Q: The target is the sulfur carrier subunit of molybdopterin synthase from Candidatus Marsarchaeota group 2, and the binder is a nanobody.

Target: MKVTVRYFARLREMLGKSSDEFELEDSSTIMDLLNLLSTRYPNLKSAVFENDGKTLKKIYQVLVSGQHVSEPNRKLHDGDIVAILPPVAGG

Starting nanobody: QVQLVESGGGLVQSGDSLRLSCTASGRTISTYLVGWYRQAPGKRRELVADIDSGGNTYYADSVKGRFTISRDNTKDTVYLQMNSLKPEDTAVYYCNALDYKIVEEYWGKGTQVTVSS

Computed backbone of the complex, before any changes:
Amino acid sequence: MKVTVRYFARLREMLGKSSDEFELEDSSTIMDLLNLLSTRYPNLKSAVFENDGKTLKKIYQVLVSGQHVSEPNRKLHDGDIVAILPPVAGG
Amino acid sequence: QVQLVESGGGLVQSGDSLRLSCTASGRTISTYLVGWYRQAPGKRRELVADIDSGGNTYYADSVKGRFTISRDNTKDTVYLQMNSLKPEDTAVYYCNALDYKIVEEYWGKGTQVTVSS
């Protein structure tokens, strides 16, 4: 399946790109995608992930097709758009 | 939706200061991440500075110590104070606002800043 990742603000600047496309196994989860990101982008890993390399620091948010994700074991679907947003102060 | 209008650009000499303003209409941007980007001819657009709803700021290394971003939520306006301008700062400066809740970005049409040597 194909999944699109969108980056904003400092993440966009850090990576030099606003999006990526990934081909994933059909059973892939959000956790599997986050692991792939942490492996592919070392500078992203240390800036936005906890020491486990799989958990976003609490200052970042993940949305899948416009919905906040509270369960990283949720399956992704073909054509999903995953947004990684910088922190929301106060709200 | 949200409309962003930049102002304050112009032609100045090296070492001068300018203050850019980005004013929102249609909806308040007090909870948005607001940033200034710039694009010189033949170059890609780059983030210059941004400020979140809590007042936390980020600056590109090329402008750190010379530029200051601030916001006045009572006027729905974000400012970029640009001091010690250099010819390398010549660009069109764009305001960007990111609505976290719906993952929408809004761009202004830009304001030209030209710094002569």

Where is the site?

A: It spans the target's F8 and A9 in a loop, R10, R12 and E13 in a helix, L63 and L85 on strands, and the tail from P86 onward. Numbering is sequential along each chain, with no antibody scheme. All structures and binding effects here are computed rather than measured, and may be mistaken.

Q: What does the nanobody substitution Y100W do?

A: It is predicted to be severely damaging. In CDR3, Y100 lies against the target's L85, P86 and V88 and hydrogen-bonds to the P87 backbone. The mutant has no reliable binding pose, perhaps because tryptophan cannot reproduce tyrosine's shape and hydroxyl.

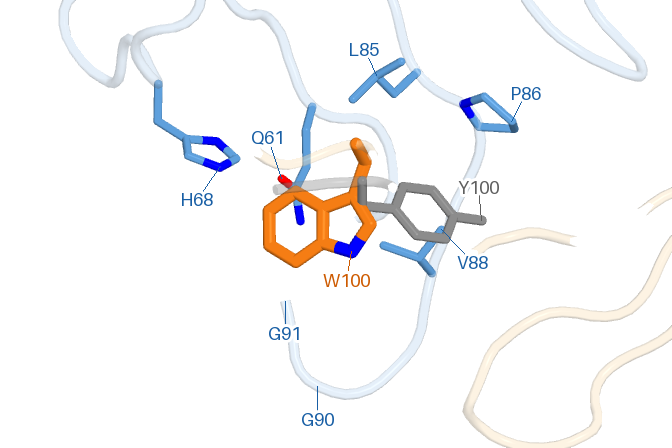
Y100W near target L85, P86 and V88, with the old side chain gray, the new one orange and target residues blue. The close-ups each come from a single predicted structure, whose polar contacts are dashed; the description keeps to bonds found in a majority of the models.

Q: And L33S, in CDR1?

A: Heavy damage is predicted. L33 rests on the target's P86, and with serine no convincing complex forms. A small polar side chain probably leaves the proline ring uncovered.

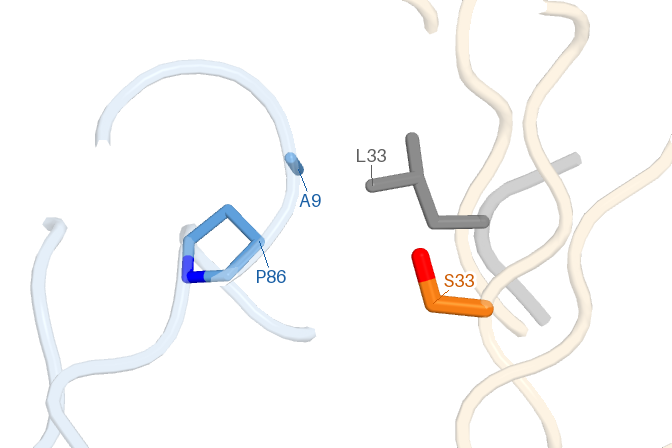
L33S beside target A9 and P86.

Q: What about L98V+E105I, in CDR3?

A: The pair is predicted to be very damaging. Both original residues contact the target's F8, and E105 forms a salt bridge with R12. The mutant cannot be placed with confidence. Shortening one side chain or neutralizing the other could be responsible.

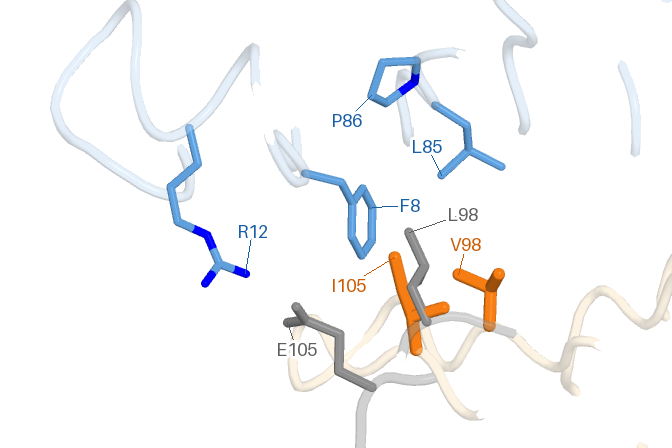
L98V+E105I with target F8, R12, L85 and P86.

Q: How does D52S fare, in CDR2?

A: It is predicted to be tolerated, with little change. D52 only grazes the target's A89, so there seems little to lose. Serine makes no lasting contact, and the neighboring S53 loses its hydrogen bond to the A89 backbone at no evident cost.

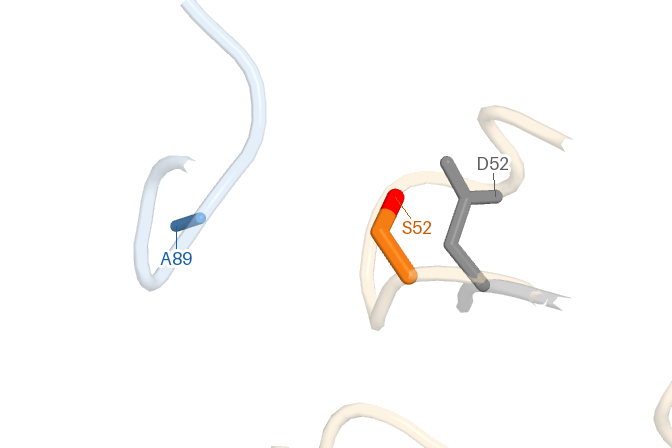
D52S next to target A89.

Q: And D50N, in the same loop?

A: The prediction is neutral. D50 brushes the target's A9 and R10, whereas N50 hydrogen-bonds to Q61 and H68 in a different pose. Those bonds belong to another arrangement and bring no net gain, so the starting design remains the parent, the best so far.

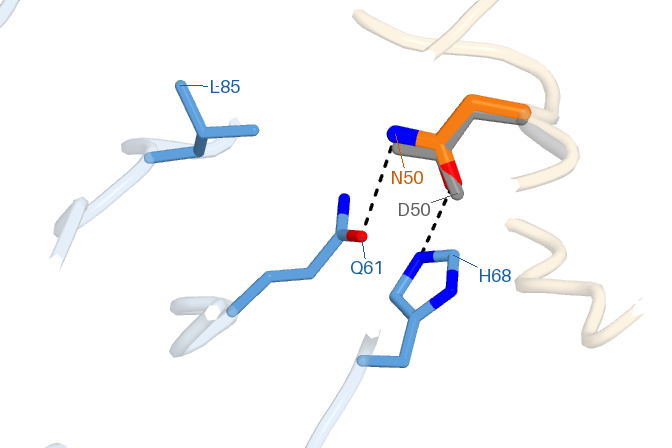
D50N with target Q61, H68 and L85, the old binder overlaid on the new pose.

Q: What comes of K101R+I102T, in CDR3?

A: This mutant is predicted to be tolerated, without benefit. Neither original residue holds the target steadily, nor does T102, and R101 just skims the target's L63. The bond from S53 to A89 again disappears. The parent stays.

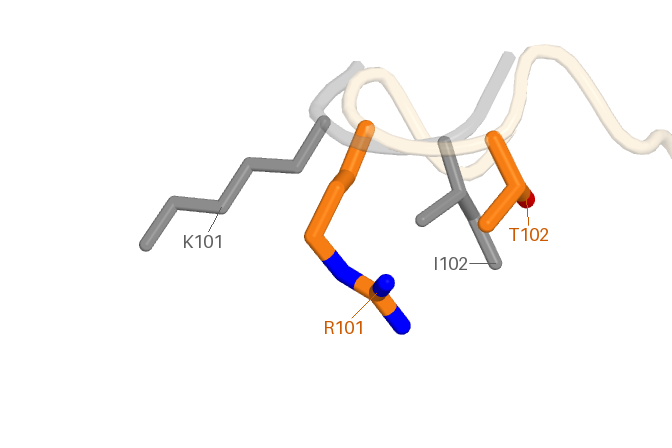
K101R+I102T, with no target residue close enough to draw.

Q: And Y58S+Y100A?

A: Together they are predicted to be highly damaging, leaving no dependable pose. Y58 in CDR2 lies against the target's R10, and Y100 holds the tail. Removing both rings presumably costs much contact surface, though their shares cannot be separated.

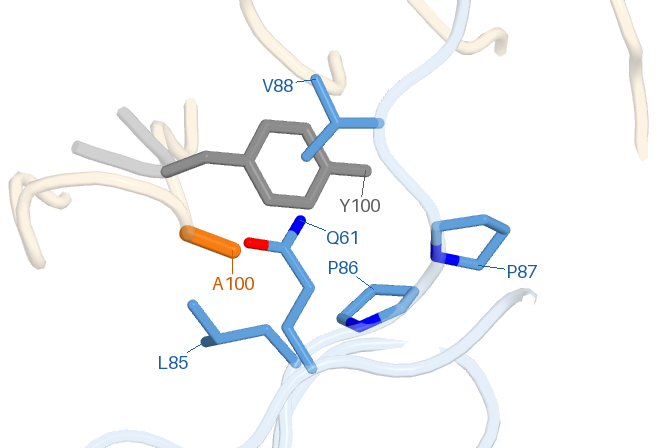
Y100A near target L85 through V88, with the mutant overlaid on the parent's pose.

Q: What about Y58F+L98P?

A: Severe damage is predicted, and the mutant finds no credible pose. Phenylalanine keeps the ring that meets the target's R10, while proline replaces the leucine against F8 and constrains the CDR3 backbone. Proline is the likelier cause, but neither substitution is isolated.

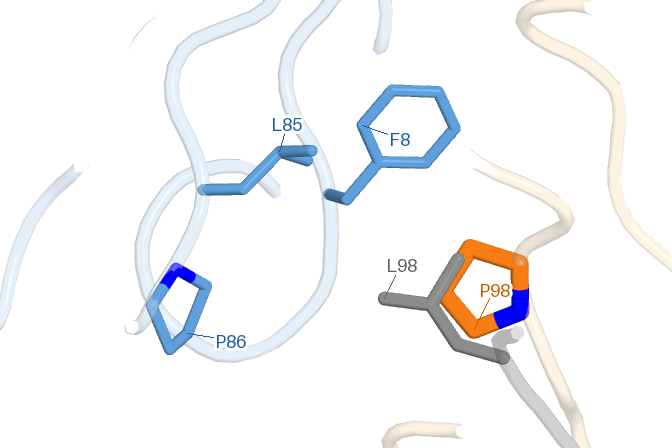
L98P with target F8, L85 and P86.

Q: What does L98W do?

A: It is predicted to be strongly damaging, with no trustworthy complex. Leucine's contact with the target's F8 may depend on a close fit that leaves no room for tryptophan's double ring.

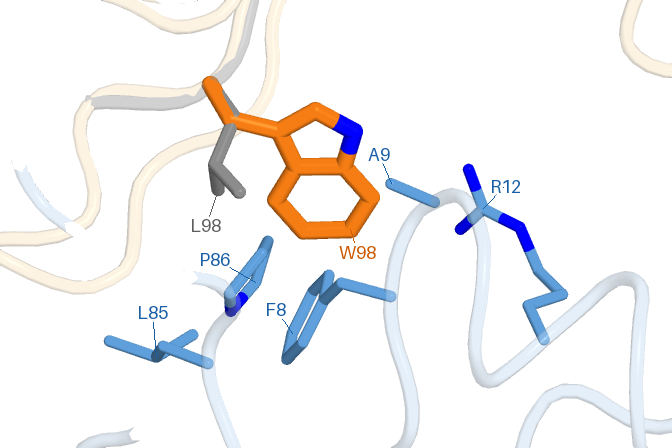
L98W among target F8, R12, L85 and P86, with the mutant overlaid on the parent's pose.

Q: And E105V?

A: This too is predicted to be very damaging, and the pose becomes uncertain. Valine is hydrophobic like the target's F8, but cannot replace glutamate's salt bridge to R12. That suggests charge and reach matter here.

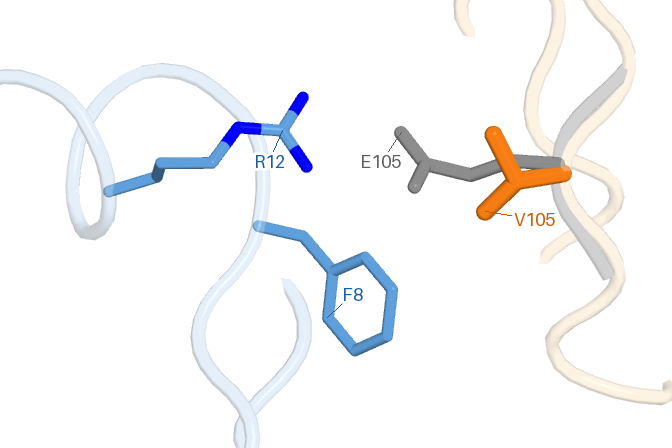
E105V near target F8 and R12, with the mutant overlaid on the parent's pose.

Q: How about D52N+N56G, in CDR2?

A: The pair is predicted to be advantageous and becomes the parent. Both old residues only graze the target's A89. N52 now nestles against V88 and A89 and hydrogen-bonds to the G90 backbone, while G56 lightly touches G90 and G91. S53 moves its backbone partner from A89 to V88.

Unlike aspartate, asparagine can donate hydrogen bonds to backbone carbonyls, and glycine may make room for the tail. Neither can be credited alone.

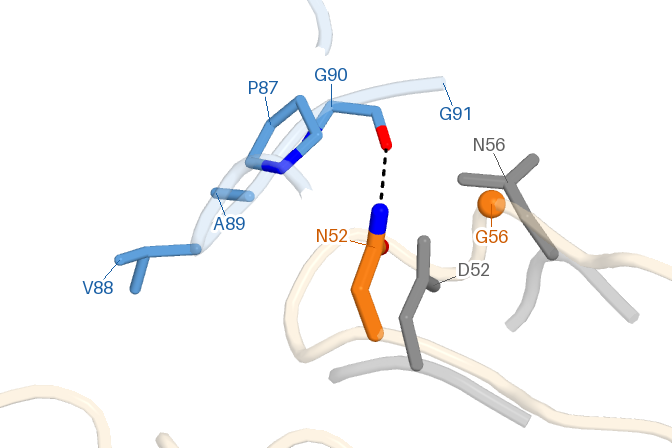
D52N+N56G along target P87 through G91.

Q: What does S53P do in that parent?

A: It is predicted to be advantageous, and is carried forward. S53 hydrogen-bonds to the backbone of the target's V88. Proline gives up that bonding but packs against V88, and the nanobody's G54 takes over the backbone-to-backbone link. The ring may also steady the CDR2 turn.

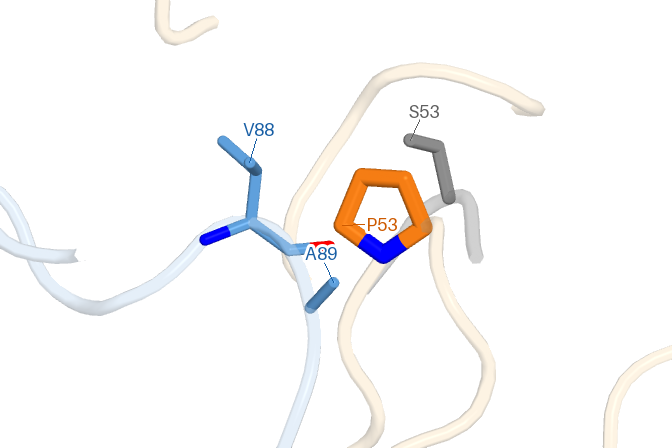
S53P beside target V88 and A89.

Q: And L98I+Y100M?

A: Substantial damage is predicted. I98 keeps the target's F8 but loses P86, which L98 reaches in this parent. M100 keeps L85 and V88 but loses tyrosine's packing and backbone hydrogen bonds at P86 and P87.

N52 also lets go of its packing on V88 and A89 and its bond to G90. A new bond from N52 to A89 and a contact from the nanobody's V103 to A83 apparently cannot make up for the looser hold on the prolines.

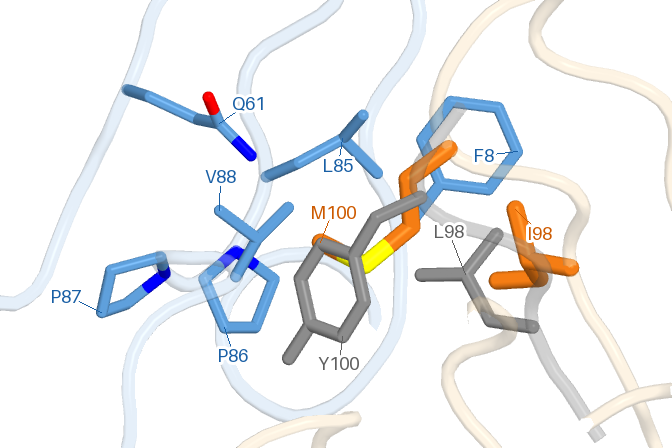
L98I+Y100M with target F8 and L85 through V88.

Q: What about N52W+G54F?

A: The mutant is predicted to be highly damaging. W52 contacts the target's P86, P87, A89 and G90 and keeps a hydrogen bond to P87, but loses the one to G90. F54 leans on V88 without glycine's backbone bond, and Y100 stops packing against P87. Added bulk seems a poor trade for these specific interactions.

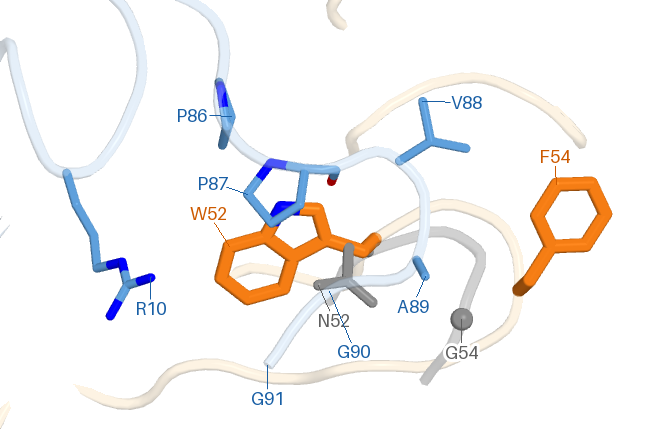
N52W+G54F along target P86 through G91.

Q: And E105P?

A: A strongly damaging effect is predicted, with no reliable pose. The parent's glutamate contacts the target's F8 and pairs with R12. Like valine and isoleucine, proline lacks the charge, and it may distort the backbone too.

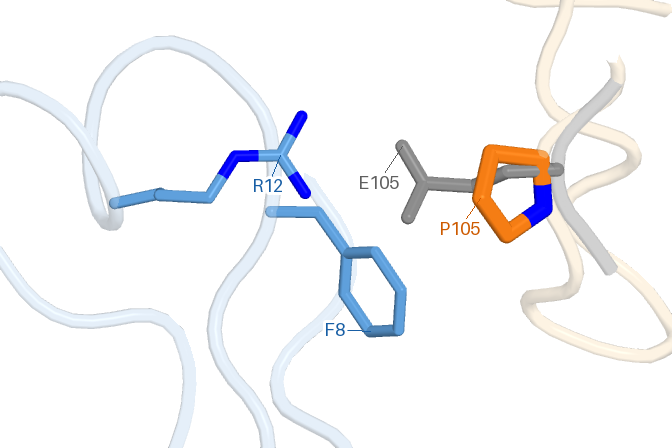
E105P near target F8 and R12, with the mutant overlaid on the parent's pose.

Q: How does G56K fare?

A: It is predicted to be damaging, though less drastically. Glycine's light touch on the target's G90 gives way to no steady contact. N52 loses its V88 packing and G90 bond, and Y100 its bond to P86. A long side chain here may unsettle the tail's fit.

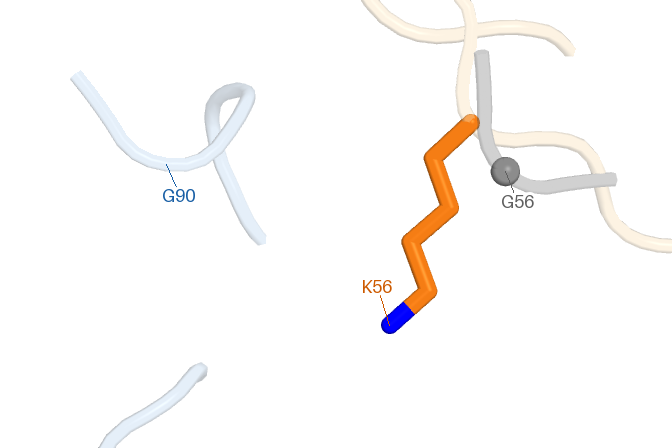
G56K beside target G90.

Q: Which design comes out best?

A: The one carrying D52N+S53P+N56G. It is predicted to be far better than the start, with moderate confidence in its interface.

Final nanobody: QVQLVESGGGLVQSGDSLRLSCTASGRTISTYLVGWYRQAPGKRRELVADINPGGGTYYADSVKGRFTISRDNTKDTVYLQMNSLKPEDTAVYYCNALDYKIVEEYWGKGTQVTVSS

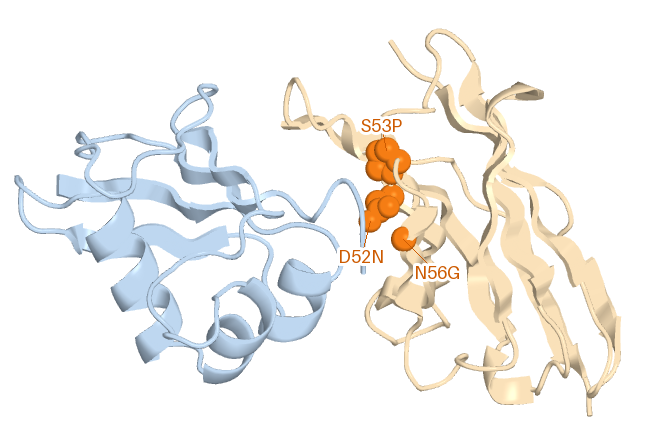
The final complex, with the target pale blue, the binder pale orange and the changed side chains as orange spheres.

Q: What does this target want from a binder?

A: The predictions favor hydrophobic cover for the target's F8, L85 and P86, supplied by the nanobody's L33, L98 and V103, with tyrosine at 100 to both pack against the tail and hydrogen-bond to its backbone. On the helix, E105 provides a negative partner for R12, framework Y37 hydrogen-bonds to the same arginine, L47 meets E13 and Y58 lies against R10.

Along the tail, they favor a compact CDR2: asparagine at 52 for backbone hydrogen bonds, proline at 53 against V88, and glycines at 54 and 56. They disfavor shrinking L33, reshaping L98 or Y100, removing the charge at 105, and crowding CDR2 with large side chains.